# Fitting a minibinder to an ImmA/IrrE family metallo-endopeptidase

This site on an ImmA/IrrE family metallo-endopeptidase from Lactobacillaceae posed a mixed chemical problem. Its helices displayed tyrosines and small side chains beside charged ones, while a neighbouring loop offered both hydrocarbon and exposed backbone. A binder had to cover the nonpolar surface without stranding polar groups away from water.

Target sequence: MERMNDLVTYIGYRYNTFDPFGIAEKLNIDVQFKDFDGEPKGETVNFFGRPIILLNDELKYSNQKYFVCAHELAHALEHVDMSAYYISNRSVKNQFEYQADQFAVALLTCFYREEFDTLPNTYGDLMREYGSPKQYL

Starting minibinder, 77 residues: MTAREELKALADLIFGYIQTHLLGDASLAERIANSERFLEEAEELERAITDPKIKEMARRAVRGFRKDLERNRAEAA

Computed backbone of the complex, before any changes:
């Protein structure tokens, strides 16, 4: 929880943006749209020691690409070398997914401020602009 | 404060906002009171920050909290 907030703020300090696609570019993390067979919406994979973010190409024209990219960016930054351990340990997998959602919400709150020069008023602003899922309704 | 400490304080402020404002179940009156508190905390933090880049980030936070408070007050009117 606290670590994800610290990471988001550090990213803003270091890269002067909260745009998840812009951050990936500045980190040299390749972001590709790929034709998945229905699921998942996104995935972070290791390619020769480098993280790559794969987004379901159904998202290409959807605002949800922002939330999914932000979520996968968290995996690329914090979780990529844990993939085998991650899959085989359900408790650790759930924690990493929860952390990735926390990162995405925090990042996109800051990105909303970057884009609109005001904070989101309600969670609905993030749902409309970035496809953030309802977590606590 | 060190730059690390200044970034930590700014992160804590943003997360406090997220927990209270976006993920909470506050009434409009509670949201206004919370926004007043966050704005005051952001203003205090901006004054205390010495790193020029972090101070600019804090100034942006102050502006955002002020606009959010104005929006909530207008809704209550």
């Amino acid at each position: 929880m606290e670590r994800m907030n610290d990471l988001v703020t550090y990213i803003g300090y270091r890269y002067n943006t909260f745009d998840p696609f812009g951050i990936a570019e500045k980190l040299n993390i390749d972001v590709q749209f790929k034709d998945f067979d229905g699921e998942p919406k996104g995935e972070t994979v290791n390619f020769f020691g480098r993280p790559i973010i794969l987004l379901n190409d159904e998202l290409k024209y959807s605002n949800q690409k922002y939330f999914v990219c932000a979520h996968e960016l968290a995996h690329a930054l914090e979780h990529v070398d844990m993939s085998a351990y991650y899959i085989s340990n359900r408790s650790v997998k759930n924690q990493f997914e929860y952390q990735a959602d926390q990162f995405a919400v925090a990042l996109l709150t800051c990105f909303y401020r970057e884009e609109f020069d005001t904070l989101p008023n309600t969670y609905g602003d993030l749902m409309r602009e970035y496809g953030s899922p309802k977590q606590y309704l | 404060m060190t730059a690390r400490e200044e970034l930590k304080a700014l992160a804590d402020l943003i997360f406090g906002y997220i927990q209270t404002h976006l993920l909470g179940d506050a009434s409009l009156a509670e949201r206004i009171a919370n926004s007043e508190r966050f704005l005051e905390e952001a203003e205090e933090l901006e004054r205390a920050i010495t790193d020029p880049k972090i101070k600019e980030m804090a100034r942006r936070a102050v502006r955002g909290f002020r606009k959010d408070l104005e929006r909530n007050r207008a809704e209550a009117a």

All structures and outcomes here were computed, not measured. Each mutant was compared with the parent sequence, meaning the best design up to that point.

## The helical face and its flank

Binding, given L22F, was predicted to drop. Leu22, on the binder's first helix, nestled among target Thr109, Pro120, Thr122 and Tyr123. Phenylalanine kept those partners and reached target Leu126, but binder Arg31 lost its hydrogen bond to the backbone of target Asn121. The larger ring may have nudged its neighbours out of position.

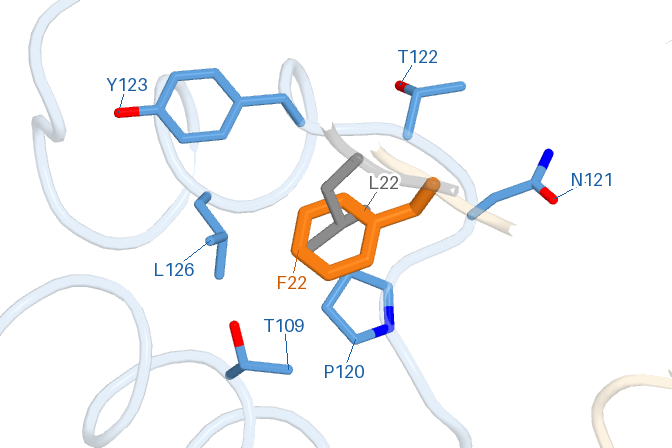
L22F near target Thr109, Pro120, Tyr123 and Leu126, with the old side chain gray, the new one orange and target residues blue. These views use one predicted model apiece and draw its polar contacts as dashes; the discussion ignores those that don't recur across predictions.

The binder with L7E was expected to bind far less avidly than the parent sequence. Leu7, also on the first helix, had rested against target Thr9 and Tyr13. The mutant could not be placed reliably, but a carboxylate, costly to strip of water, was probably a poor substitute for hydrocarbon here.

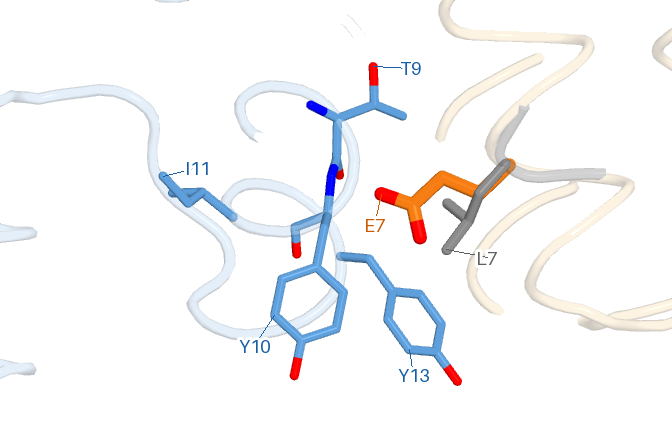
L7E laid onto the parent's pose, beside target Thr9, Tyr10 and Tyr13.

With A11Y, predicted binding deteriorated sharply. Binder Ala11 sat against target Asn5 and Thr9. Tyrosine exchanged the Asn5 contact for target Phe18, and binder Lys8 stopped packing against target Asp6. Where helices approach closely enough for a methyl group to touch, an aromatic ring probably wedges them apart.

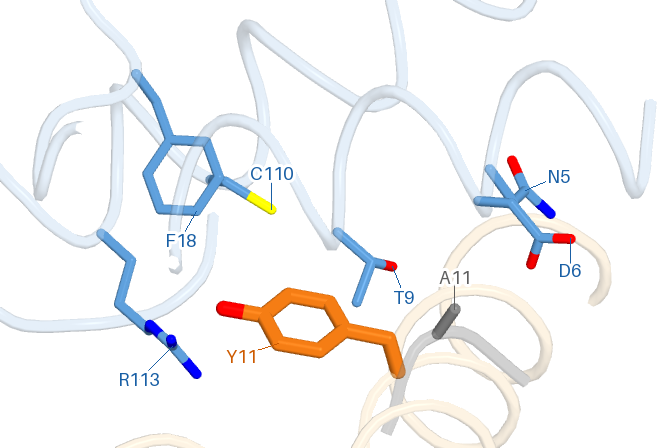
A11Y among target Asn5, Asp6, Thr9 and Phe18.

Modelled binding fell steeply with M57Y. Met57, on the binder's third helix, lay over target Gly12 and Tyr13. Tyrosine kept both contacts and added a hydrogen bond to the Gly12 backbone, while binder Lys8 lost its packing with target Asp6. These contacts hardly explained so large a loss, though a rigid ring may have fitted less well than flexible methionine.

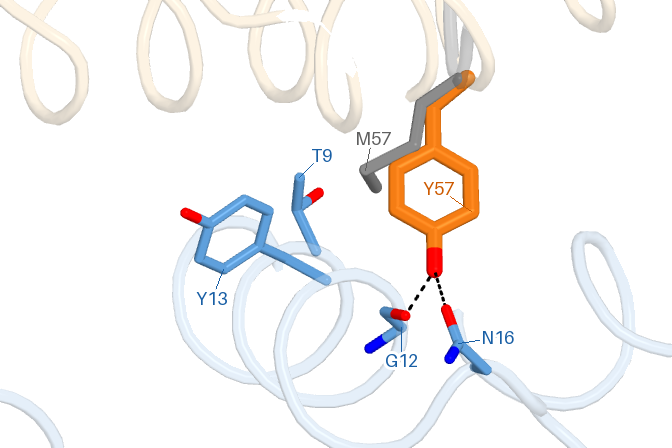
M57Y beside target Gly12, Tyr13 and Asn16.

The L7M+K53W+R63H mutant was expected to bind much less tightly than the parent sequence. Previously, binder Leu7 and Lys53 had both touched target Tyr13, Lys53 had hydrogen-bonded to its backbone, and binder Arg63 had formed a salt bridge with target Asp117. No dependable arrangement emerged for the mutant, and no single change could be blamed.

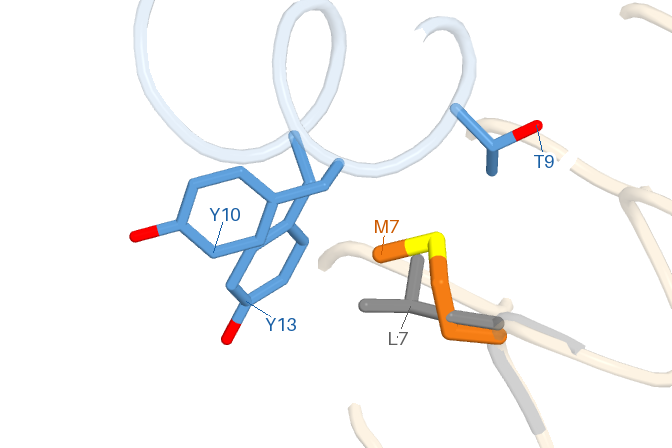
L7M beside target Thr9, Tyr10 and Tyr13.

## The target's loop and neighbouring helices

For D68Q, computed binding improved over the parent sequence. Asp68, on the binder's third helix, had hydrogen-bonded to target Asn121. Gln68 bonded instead to the backbone of target Pro120 and, through its own backbone, to target Thr118. Binder His21 gained bonds to Asn121, although binder Arg31, Lys67 and Arg71 lost theirs to the loop's backbone. Unlike aspartate, glutamine can donate a hydrogen bond to a carbonyl, and shedding a negative charge near target Asp117 may also have helped. This change was carried forward.

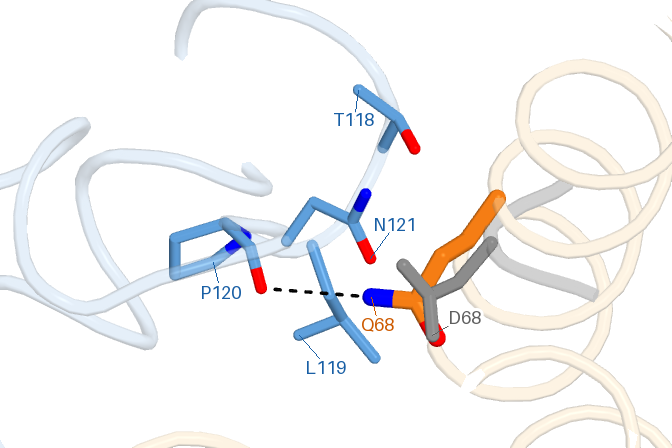
D68Q along target Thr118, Leu119, Pro120 and Asn121.

Predicted binding declined with Q19A. Binder Gln19 only grazed target Met1, and alanine made no lasting contact. The cost may have been indirect: binder His21 and Gly64 lost hydrogen bonds to target Asn121 and Thr118, respectively, although binder Gln68 gained one to Asn121.

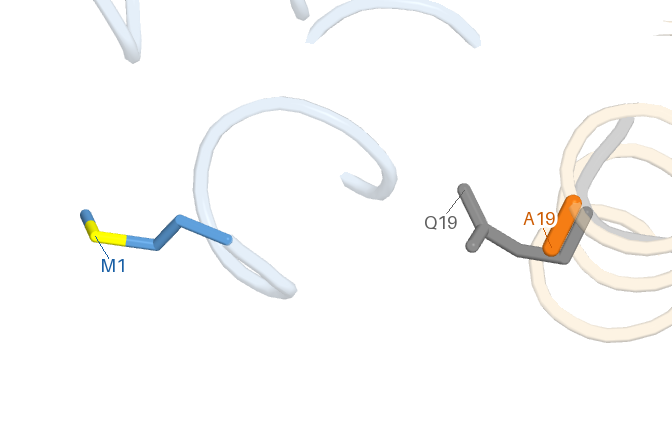
Q19A near target Met1.

The binder with L7I was expected to bind about as avidly as the parent sequence. Isoleucine kept target Thr9 and Tyr13 covered, giving up only leucine's contact with target Tyr10. Set beside L7E, this suggested that hydrophobic character mattered more than the exact branching.

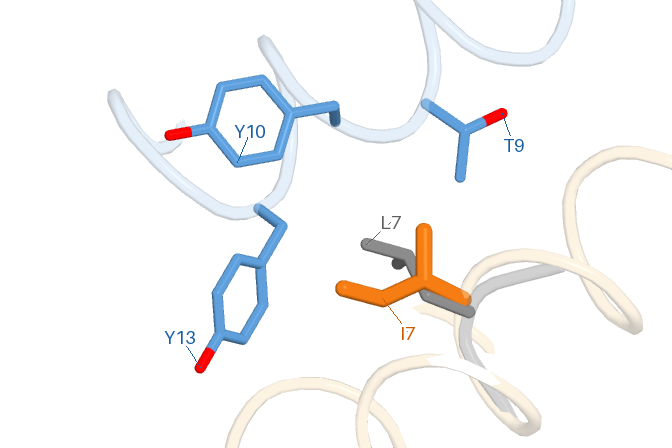
L7I against target Thr9, Tyr10 and Tyr13.

With A61L, modelled binding improved. On the binder's third helix, Ala61 had brushed target Arg113, and leucine lightly touched target Leu119 as well. Binder Ala11 and Ile14 gained packing against target Asn5 and Cys110, respectively, while binder Leu10 and Leu22 each lost a contact. With so little direct contact, leucine may have acted by adjusting how the helices sat. It joined the parent sequence.

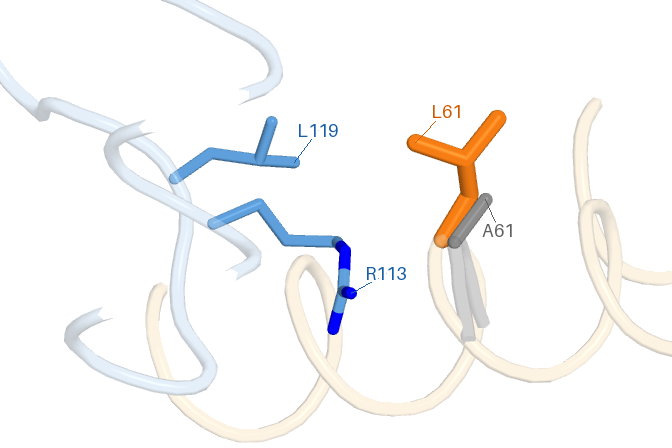
A61L near target Arg113 and Leu119.

## Along the binder's first helix and across to its third

Binding, given I18L+L22F+K53Q, was predicted to weaken. Binder Leu18 retained target Ala106 and Thr109, and binder Gln53 retained lysine's contacts with target Tyr13. Binder Phe22, however, left target Pro120 and Thr122 for Val105, Leu126 and Leu137, keeping Tyr123, and binder His21 lost a bond to target Asn121. The result echoed L22F alone, though the other changes could have contributed.

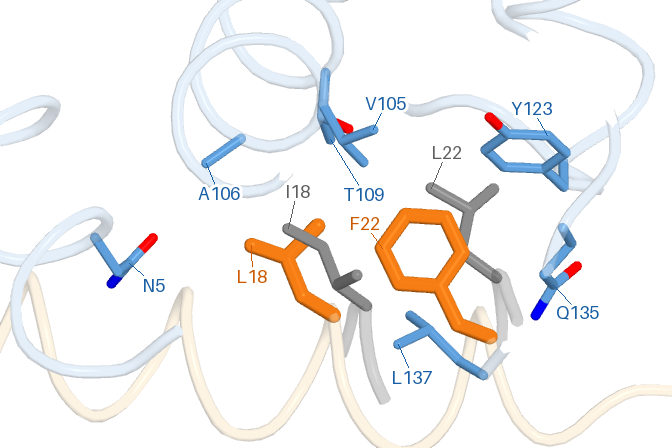
L22F and I18L among target Val105, Ala106, Thr109, Tyr123 and Leu137.

The F15A+A26L+Q68R mutant was expected to bind more avidly than the parent sequence. Binder Ala15 kept target Asn5 but gave up phenylalanine's contact with target Met1. Position 26, in a binder loop, made no consistent contact before or after. Binder Arg68 preserved glutamine's interactions with target Thr118, Leu119 and Asn121, but not its bond to Pro120, while binder Arg31 regained its bond to the Asn121 backbone. The contacts did not single out a cause, and all three changes were carried forward.

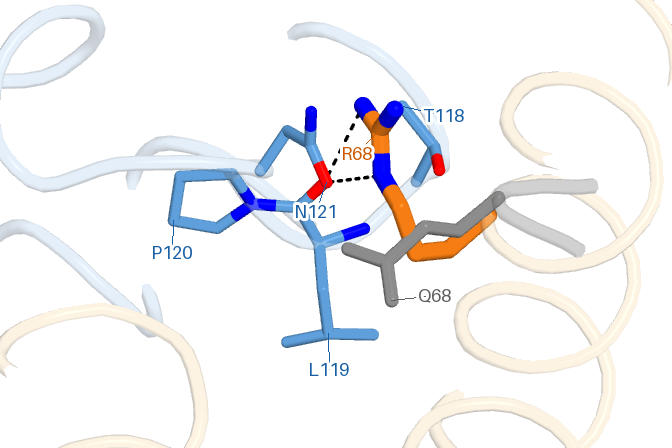
Q68R along target Thr118, Leu119, Pro120 and Asn121.

For L7E+D12K+Y17L, computed binding deteriorated. Binder Glu7 touched target Thr9 but no longer Tyr13. Binder Leu17 still met target Leu119 but, lacking tyrosine's hydroxyl, lost the bond to the Pro120 backbone. Replacing binder Asp12 removed a negative charge near target Glu2 and Asp6, yet lysine found no steady partner. Any electrostatic relief was apparently outweighed.

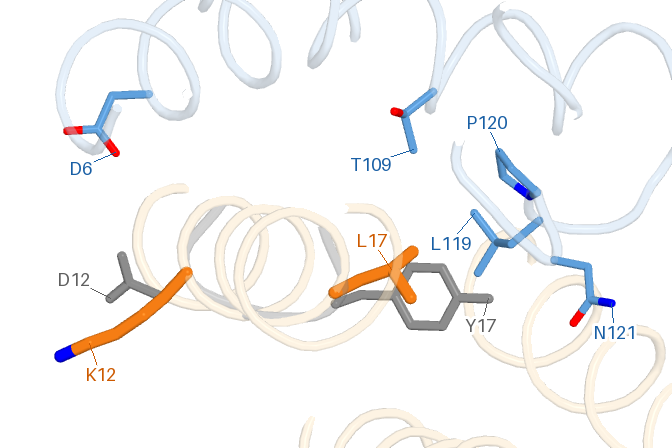
Y17L and D12K with target Asp6, Leu119 and Pro120.

## Around the loop and the tyrosines beyond it

Predicted binding stayed about level with R71L. Both arginine and leucine at this third-helix position merely skimmed target Thr118, so probably little was at stake. Binder Arg63 also lost its salt bridge to target Asp117 without evident cost.

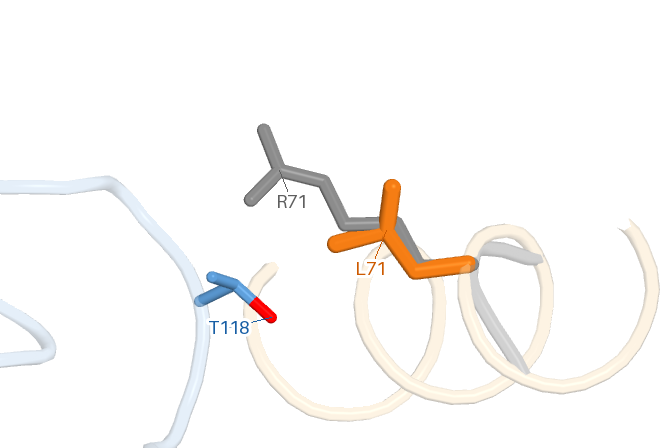
R71L near target Thr118.

The binder with L23I was expected to bind roughly as tightly as the parent sequence. Leu23, late in the binder's first helix, leaned on target Tyr123 and Tyr136, whereas isoleucine scarcely reached target Tyr136 and Leu137. New packing by binder Leu22 against target Asn121 and Thr122 may have compensated.

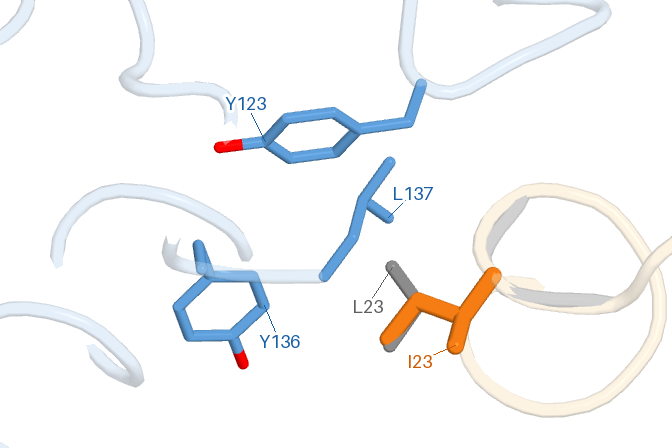
L23I beside target Tyr123, Tyr136 and Leu137.

With R71Y, modelled binding held steady. Tyrosine settled against target Thr118, which arginine had only grazed, while binder Leu7 lost contact with target Thr9. Fuller contact at this edge brought no net benefit.

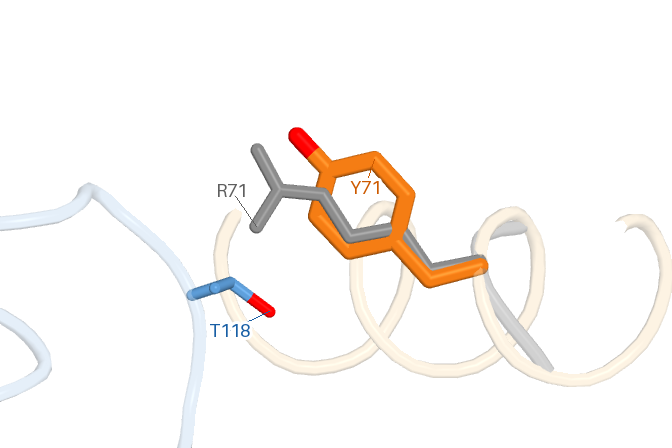
R71Y beside target Thr118.

Binding, given L23P, was predicted to remain much the same. Proline kept target Tyr123 but lost Tyr136, and binder Leu22 shifted from target Thr109 onto Thr122 and Tyr123. Proline usually disrupts helices, but was perhaps tolerated because this one was already ending.

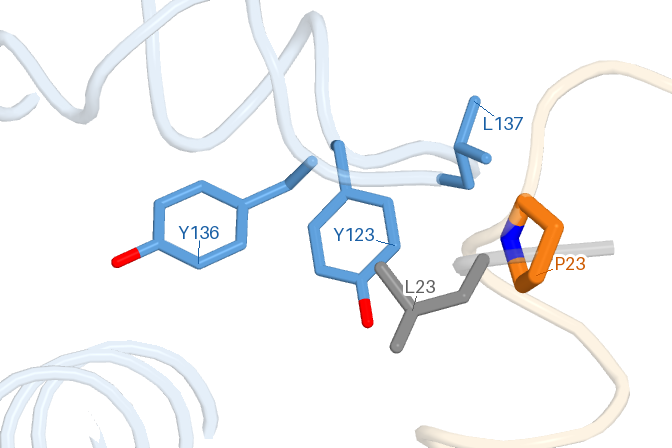
L23P near target Tyr123, Tyr136 and Leu137.

The R68T mutant was expected to match the parent sequence in affinity. Like arginine, threonine hydrogen-bonded to the backbone of target Leu119 and touched Asn121, and it engaged target Thr118 through its side chain instead of its backbone. Neither length nor positive charge therefore seemed essential at binder position 68.

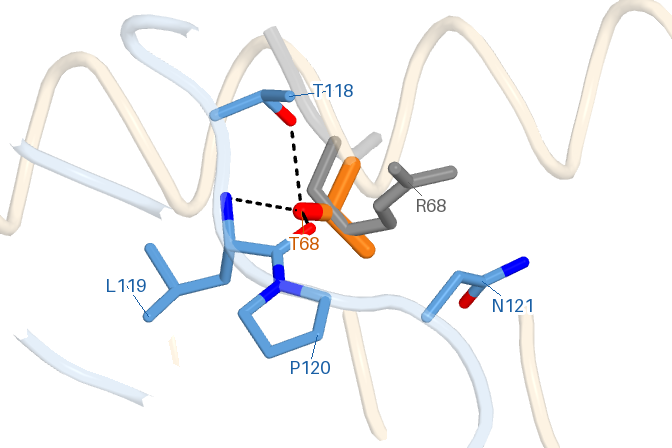
R68T along target Thr118, Leu119 and Asn121.

For F65M, computed binding was essentially unchanged. Methionine covered target Leu119 as binder Phe65 had, and binder Leu61 closed in on the same residue. A flexible nonpolar chain apparently served as well as a ring.

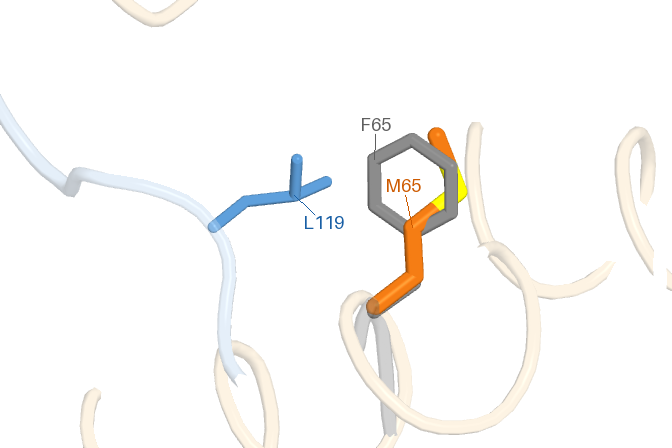
F65M against target Leu119.

Predicted binding stayed level with R71A. Alanine gave up arginine's glancing contact with target Thr118, supporting the inference that binder position 71 contributed little in this parent sequence. None of these neutral changes was kept.

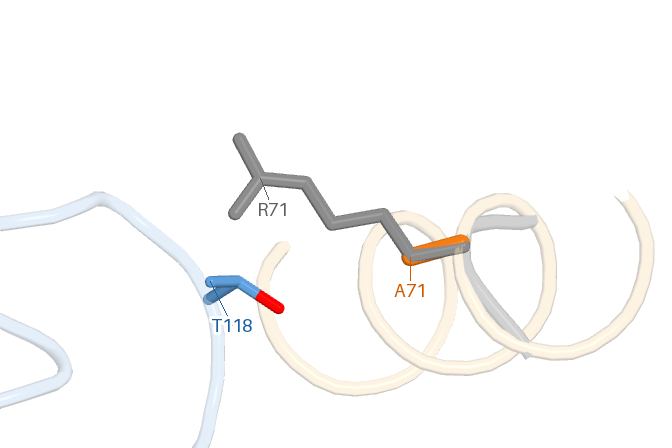
R71A near target Thr118.

## The whole interface

The best design carried F15A+A26L+A61L+D68R relative to the start. It was predicted to bind far better than the starting minibinder, with a confidently modelled interface.

Final sequence: MTAREELKALADLIAGYIQTHLLGDLSLAERIANSERFLEEAEELERAITDPKIKEMARRLVRGFRKRLERNRAEAA

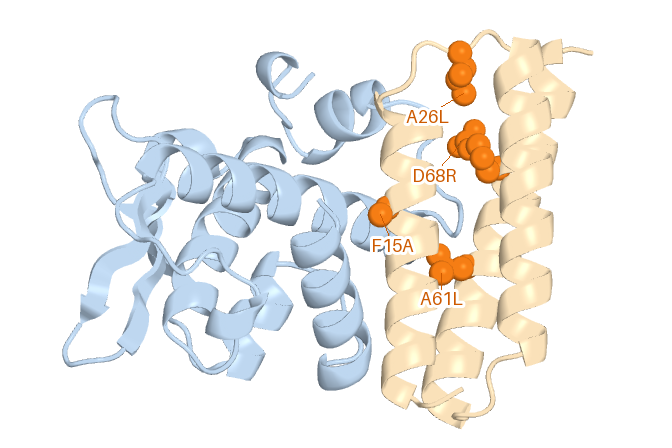
The final complex, with the target pale blue, the binder pale orange and side chains that differ from the start as orange spheres.

The predictions favored a close fit against the target's first helix: an aliphatic residue such as leucine or isoleucine at binder position 7, a small one at 11, and methionine over tyrosine at 57, together covering target Thr9, Gly12 and Tyr13. Leucine was preferred to phenylalanine at binder position 22 and to alanine at 61, and glutamine to alanine at 19.

Along the target's loop from Asp117 to Asn121, they favored a hydrogen-bond donor at binder position 68, whether glutamine, arginine or threonine, and accepted either phenylalanine or methionine at 65. Binder Tyr17 and His21 also bonded to this loop, though neither was tested alone, while positions 23 and 71 tolerated varied side chains. The binder features to avoid, by these predictions, were negative charge at 7 or 68 and bulky rings at 11, 22 or 57, even where a ring added a contact.